The target is a translation elongation factor EFTu-like domain-containing protein from Actinoallomurus.

Target sequence: MSTHDFHFVVERVFGIAGRGTVAVGTLVSGQVTSGDTVCLHTDAGIVRVDDVWVELTGAGTDRLALLFRGLTKEDLLPGTIVRSCRD

Starting nanobody, numbered sequentially: QVQLQESGGGLVQAGGSLRLSCTVSGRVFDDDLMGWFRQAAGKGREFVAAMFWDGVDTYHTDSVKGRFTISKDSAKNTMYLQMNSLKPEDTAVYYCAHNSNSDSFDVDDPSINWGQGTQVTVSS

Here is the predicted structure of the unmutated complex.
């Protein structure tokens, strides 16, 4: 369970009808495991999102894809910071 | 507009392998989405795998992860789907797809360019 110092930067986003929204980007630090809860740092504030699923992407050891089943892509833009939820 | 032509389908026994090819005519930009969908008889078209055309990022649906691999050969302007450990439930018409709108891979999105499909039949 990743809970501490997770820091991920969204670079690409696409929606898959019936499955959710995939955010692909760079893992800056920490780690995340499928089923974890994370916090999105958006213009409207911090948004807590449960049950994130983790995928590997192509080459590169620091790239991840995160699937957000209950989230649409309107608030998940390139540049969005995804972090551990702290307090 | 991009045109897509699939090949490589056929009949194979369960546990076998096939490689599908999708030859692309027209310009595909590095940030465009390319991918594979499939449609079993009597069912809707479902997502299988996607890649951004620069080849860096790929995604596979859960039911094929570990068995199918999307890839490309940039020199041939061709996308592939390597399908291993095939199961009867993989039987379907497989379509390649392109979307210059990298925000969506929804079957109802009118900006998607579709190939004509290639039949894959997996016998038990």
């Amino acid at each position: 369970m990743s809970t501490h110092d997770f820091h991920f930067v969204v670079e690409r986003v696409f929606g898959i009808a019936g499955r959710g929204t995939v955010a692909v980007g760079t893992l800056v630090s920490g780690q995340v495991t499928s089923g974890d809860t994370v916090c999105l740092h958006t213009d409207a504030g911090i948004v807590r999102v449960d049950d994130v699923w983790v995928e590997l992407t192509g080459a590169g050891t620091d790239r991840l894809a995160l699937l957000f089943r209950g989230l649409t892509k309107e608030d998940l833009l390139p540049g969005t910071i995804v972090r551990s939820c702290r307090d | 507009q991009v045109q897509l032509q699939e090949s490589g389908g056929g009949l194979v026994q369960a546990g076998g392998s096939l490689r599908l090819s999708c030859t692309v005519s027209g310009r595909v930009f590095d940030d465009d989405l390319m991918g594979w969908f499939r449609q079993a008889a009597g069912k809707g078209r479902e997502f299988v795998a996607a890649m951004f055309w620069d080849g860096v990022d790929t995604y596979h649906t859960d039911s094929v992860k570990g068995r199918f691999t999307i890839s490309k050969d940039s020199a041939k302007n061709t996308m592939y789907l390597q399908m291993n450990s095939l199961k009867p439930e993989d039987t379907a018409v497989y379509y390649c797809a392109h979307n210059s709108n990298s925000d969506s891979f929804d079957v109802d999105d009118p900006s998607i360019n579709w190939g004509q499909g290639t039949q894959v039949t997996v016998s038990s």

All structures and outcomes described here are computed predictions, unverified by measurement.

## Variant 1

F52G+D103N+F105L changes the binder's Phe52, which packs against target Arg12 and Phe14, and its Asp103 and Phe105, which form backbone hydrogen bonds with target Gly15. Should the binder carry these swaps, its predicted affinity will fall. No reliable pose emerges, possibly because glycine removes the aromatic packing.

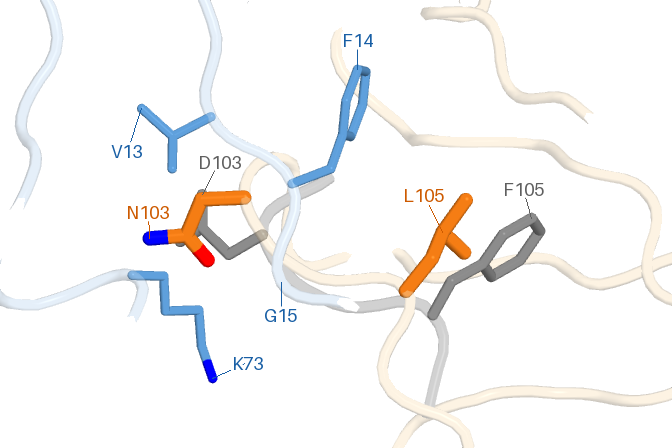
D103N and F105L near target Phe14, Gly15 and Lys73, with old side chains gray, new ones orange and target residues blue. The close-ups each come from a single predicted structure, whose polar contacts are dashed; the text follows the consensus of the predictions, so the two can differ.

## Variant 2

T58Q+D103E+S104L alters binder Asp103, which contacts target Gly15 and Lys73, and the marginal Thr58 and Ser104. With these applied, predicted binding is roughly maintained, and the parent sequence stays. Glu103 forms a salt bridge with target Lys73 but loses the backbone bond to Gly15, which Leu104 now packs against. These changes may cancel.

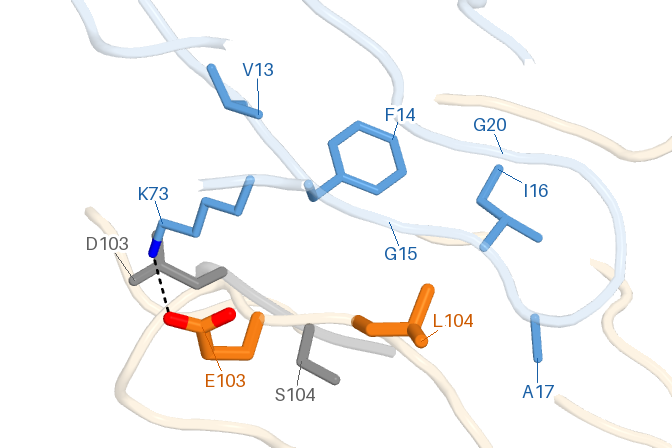
D103E and S104L near target Gly15 and Lys73.

## Variant 3

F52Y+T58A replaces binder Phe52, on target Arg12 and Phe14, and Thr58, which grazes target Leu56 to Gly58. The computed strength of binding grows, making this the parent sequence. Tyr52 retains the packing. Binder Tyr59 moves from target Phe14 to Leu67, binder His60 hydrogen-bonds to target Glu55, and binder Asp62 no longer crowds that like charge. Better seating of CDR2 may be responsible.

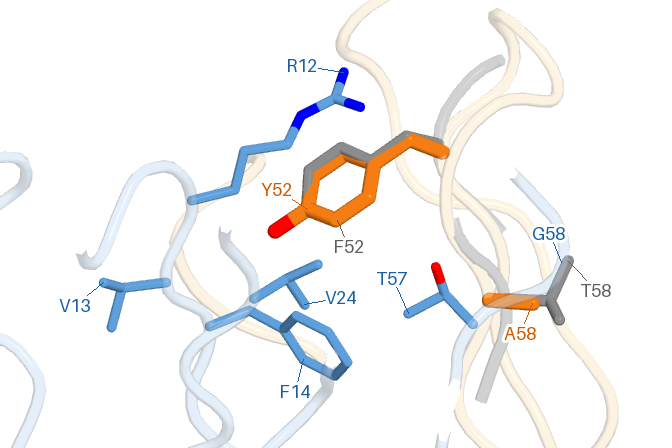
F52Y and T58A near target Arg12, Phe14 and Thr57.

## Variant 4

D57S+S104A changes the peripheral binder Ser104 and Asp57, which salt-bridges target Arg12 and Arg63 and contacts Val24 and Thr57. Introducing the pair sharply lowers predicted affinity. The model finds no dependable pose, plausibly because serine cannot balance the arginines' charge.

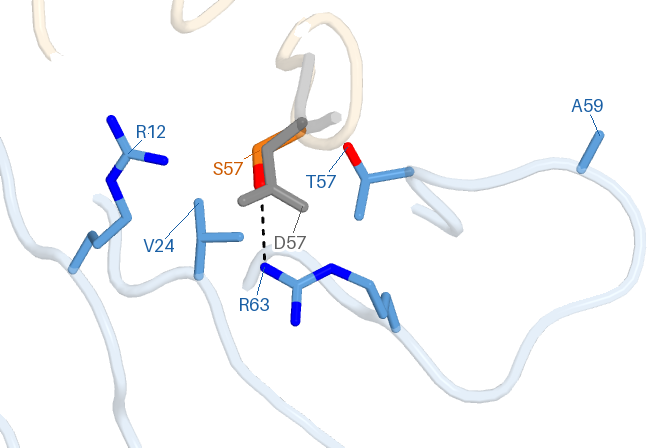
D57S near target Arg12 and Arg63.

## Variant 5

V56I+D57E+F105M alters the binder's loosely engaged Val56, its arginine-pairing Asp57, and Phe105, which rests on target Phe14. By the model's reckoning, this variant binds more strongly, and it becomes the parent sequence. Ile56 packs against target Thr57 and Arg63. Glu57 keeps the Arg63 bridge and reaches Leu64, although it loses Arg12 and approaches the like-charged Glu11. Met105 preserves the old contacts. Added packing by the longer CDR2 side chains may explain the gain.

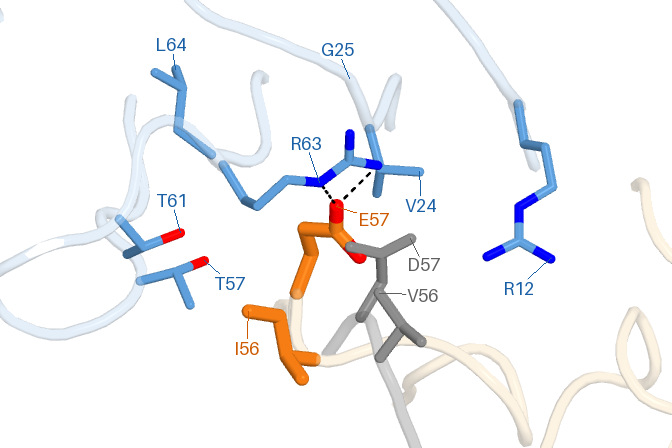
D57E and V56I near target Val24, Thr57 and Arg63.

## Variant 6

A58I enlarges binder Ala58, which only brushes target Glu55 and Ala65. Should the binder carry it, modelled affinity will fall steeply. Ile58 itself hardly contacts the target, while binder Ala50, Tyr52 and Glu57 lose packing on target Phe14, Val24 and Leu64, respectively. Glutamine appeared tolerable here earlier, so isoleucine's branched shape, more than size alone, may displace CDR2.

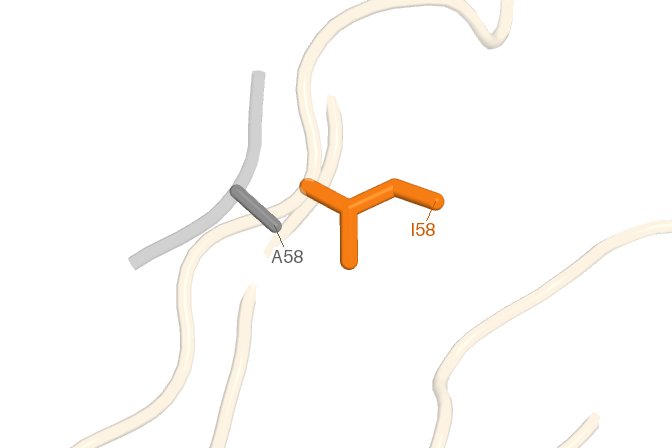
A58I, with no target residue close enough to draw.

## Variant 7

D31L+L33R+A58Y changes binder Leu33, which packs on target Phe14, and the lightly engaged Asp31 and Ala58. With these applied, predicted binding is greatly reduced. No credible pose results. Charge beside target Phe14 or a ring at binder position 58 could each be disruptive.

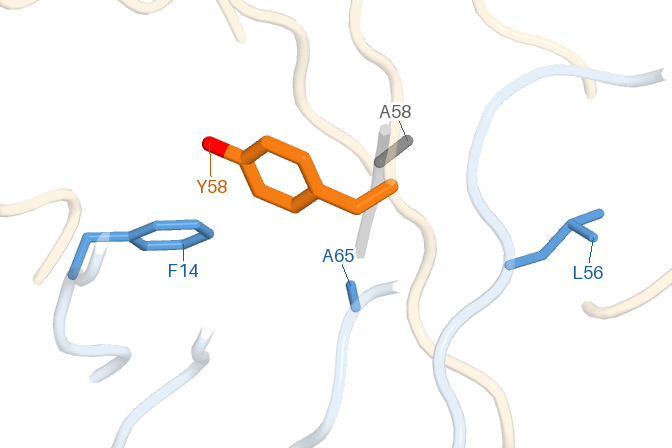
A58Y near target Phe14, Leu56 and Ala65.

## Variant 8

Y52M+Y59R+M105F replaces binder Tyr52, which packs on target Arg12, Phe14 and Val24 and hydrogen-bonds to the Val13 backbone; Tyr59, on target Ile16, Val22 and Leu67; and Met105, on target Phe14. The computed strength of binding shrinks markedly. The pose is uncertain. Phe105 served in earlier parents, so losing the two tyrosines is the likelier cause.

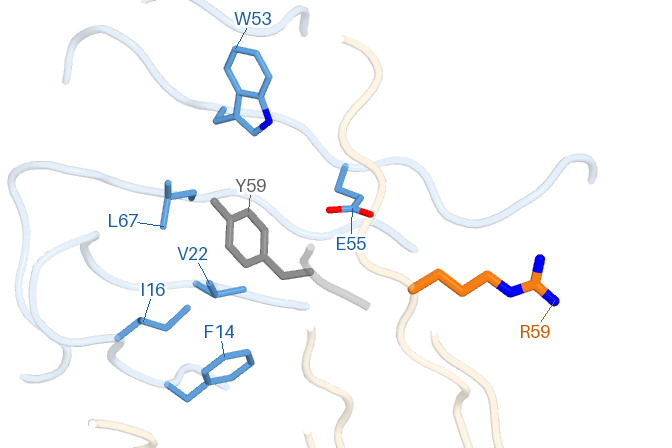
Y59R, laid onto the parent's pose, near target Ile16, Val22 and Leu67.

## Variant 9

Y52R+S102T changes binder Tyr52, on target Arg12, Phe14 and Val24, and Ser102, which skims target Val13 and Phe14. Introducing both greatly lowers predicted affinity. No trustworthy pose is found. Arg52 would replace a ring with a positive charge beside target Arg12, probably a poor match.

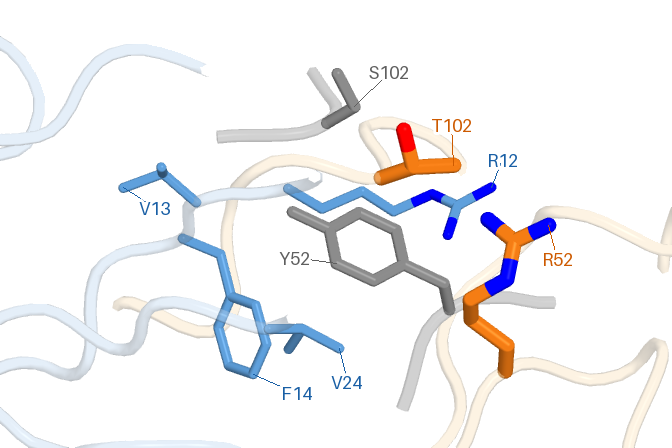
Y52R and S102T near target Arg12, Val13 and Phe14.

## Variant 10

D31N+S102D+D103Y alters the marginal binder Asp31 and Ser102, along with Asp103, which bonds to the target Gly15 backbone and salt-bridges Lys73. By the model's reckoning, this is a much weaker binder. It has no well-defined pose, and loss of the Lys73 pairing is one possible cause.

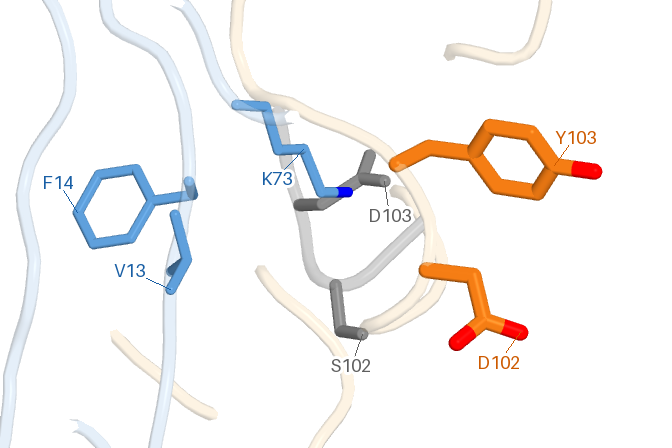
D103Y and S102D near target Phe14 and Lys73.

## Variant 11

Y52F+E57D+A58T restores three starting residues in place of binder Tyr52, bonded to target Val13, Glu57, paired with target Arg63, and the peripheral Ala58. Should the binder carry them, its predicted affinity will fall. Phe52 lacks the hydroxyl for Val13 and leaves target Val24. Asp57 regains target Arg12 but loses Leu64, and binder Tyr59 loses target Leu67. The extra salt bridge apparently cannot compensate.

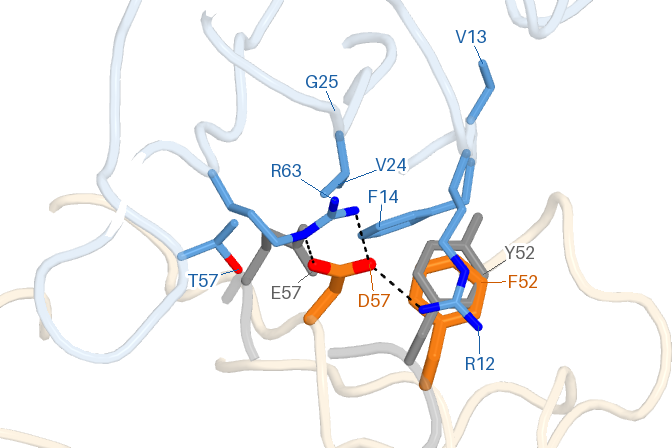
E57D and Y52F near target Arg12, Val13 and Arg63.

## Variant 12

D30E+G55E+D106L changes binder Asp30 and Gly55, both at the fringe of target Arg12, and Asp106, which hydrogen-bonds to the target backbone at Ile16 and Ala17. With these applied, modelled binding is strongly reduced. The binder's new Glu55 bridges target Arg12 and Arg63, but its Ile56 loses packing on Thr57 and Arg63. Leu106 trades hydrogen bonds for packing. Losing those bonds, or glycine's flexibility, may outweigh the gains.

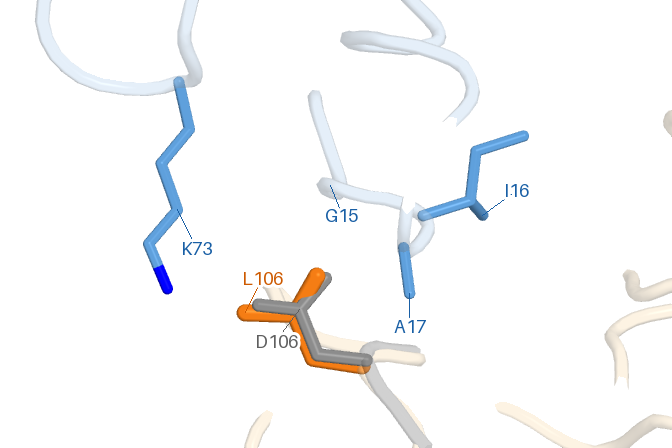
D106L near target Gly15, Ile16 and Ala17.

## Variant 13

Y59R+S104L replaces binder Tyr59, on target Ile16, Val22 and Leu67, and the marginal Ser104. The predicted strength of binding shrinks severely. No convincing pose remains. Leu104 appeared tolerable in variant 2, so suspicion falls on placing arginine against a nonpolar patch.

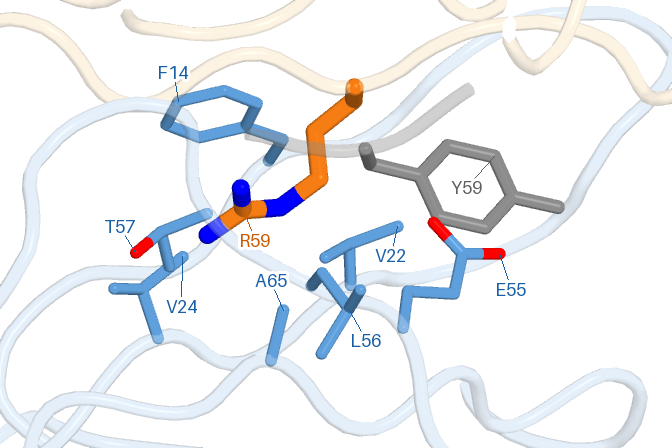
Y59R near target Phe14, Val22 and Glu55.

## Variant 14

Y52T+E57D+Y59I changes the binder residues packed against target Phe14, Arg63 and Val22, respectively. Introducing them sharply lowers computed affinity. The model cannot place the binder reliably. Asp57 is compatible with earlier poses, so replacing both rings with short, branched side chains probably matters more.

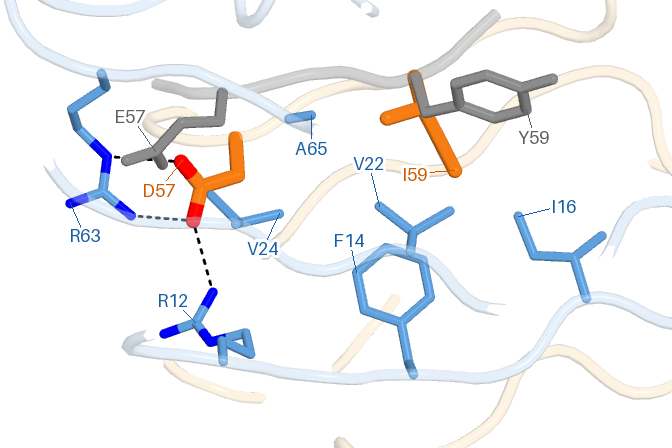
Y59I and E57D near target Ile16, Val22 and Arg63.

## Variant 15

E57S+A58G+S102G shortens binder Glu57, which contacts target Val24, Arg63 and Leu64, and the peripheral Ala58 and Ser102. By the model's reckoning, this variant binds far more weakly. Ser57 packs on target Val24 and Thr57 but loses the Arg63 bridge and Leu64. That loss, perhaps with loops loosened by glycine, may account for the drop.

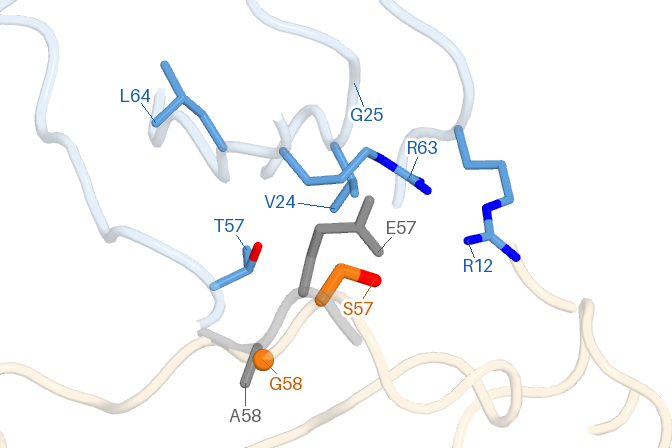
E57S and A58G near target Val24, Arg63 and Leu64.

## Variant 16

Y59H replaces binder Tyr59, which packs on target Ile16, Val22 and Leu67. Should the binder carry it, predicted affinity will rise, and it becomes the parent sequence. His59 leaves Ile16 but retains Val22 and Leu67, hydrogen-bonds to target Arg19, and bonds through its backbone to target Glu55. Binder Phe47 also gains packing on Arg19. A compact, polar ring seems to suit this boundary between nonpolar and charged surface.

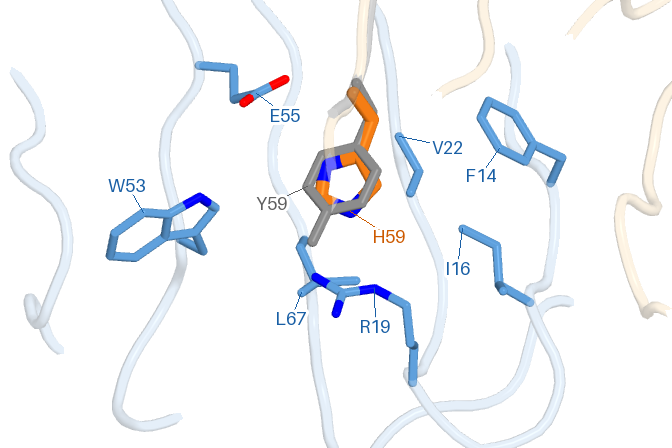
Y59H near target Arg19, Val22, Glu55 and Leu67.

## Variant 17

Y52F+E57A+H59Y changes the binder side chains bonded to target Val13, Arg63 and Arg19, respectively. With these applied, predicted binding is greatly reduced. Phe52, Ala57 and Tyr59 still pack against the target, but all three polar links disappear, which probably explains the loss.

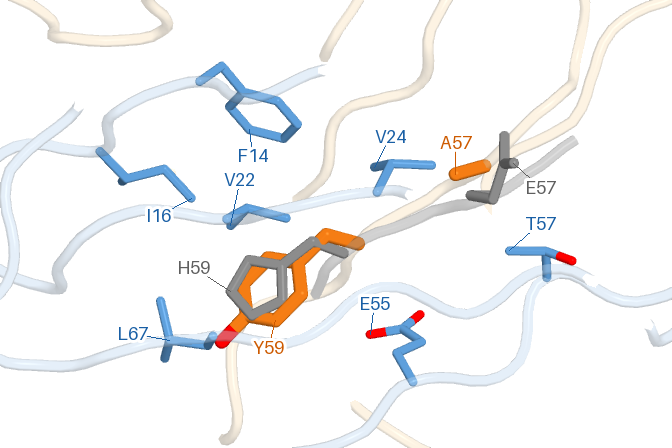
H59Y and E57A near target Ile16, Val22 and Val24.

## Design preferences

The best design is variant 16, which carries F52Y+V56I+D57E+T58A+Y59H+F105M and is predicted to bind far better than the starting nanobody.

Final sequence: QVQLQESGGGLVQAGGSLRLSCTVSGRVFDDDLMGWFRQAAGKGREFVAAMYWDGIEAHHTDSVKGRFTISKDSAKNTMYLQMNSLKPEDTAVYYCAHNSNSDSMDVDDPSINWGQGTQVTVSS

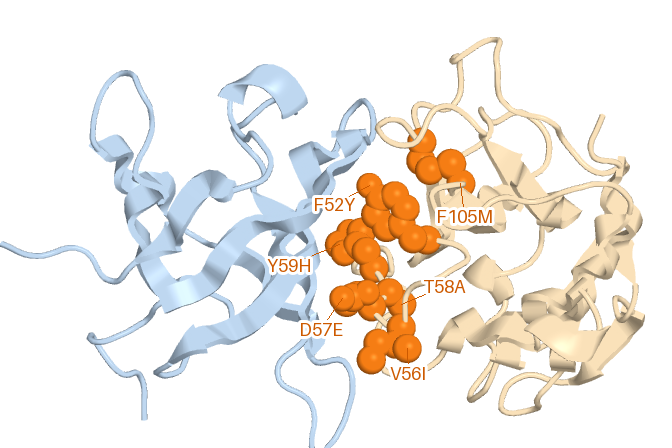
The final complex, with the target pale blue, the binder pale orange and side chains that differ from the start as orange spheres.

The predictions favor an interface centred on CDR2. Binder position 52 suits an aromatic ring against target Arg12 and Phe14, preferably tyrosine, which also bonds to the Val13 backbone. Position 57 suits an acid paired with target Arg63, with glutamate beside Ile56 adding packing. Position 59 favors histidine between target Val22, Leu67 and Arg19, and position 58 does well with alanine.

Around this core, binder Leu33 and Met105 cover target Phe14, Asp31 and Asp54 pair with target Arg12, and framework residues engage target Arg19 and Glu55. In CDR3, binder Asp103 pairs with target Lys73, and Asp106 bonds to the target backbone at Ala17.

The predictions disfavor isoleucine at binder position 58, nonaromatic residues at 52 or 59, neutral residues at 57, and extra salt bridges gained at the expense of packing. Only A58I and Y59H were tested alone, so the other preferences are inferred from combined swaps.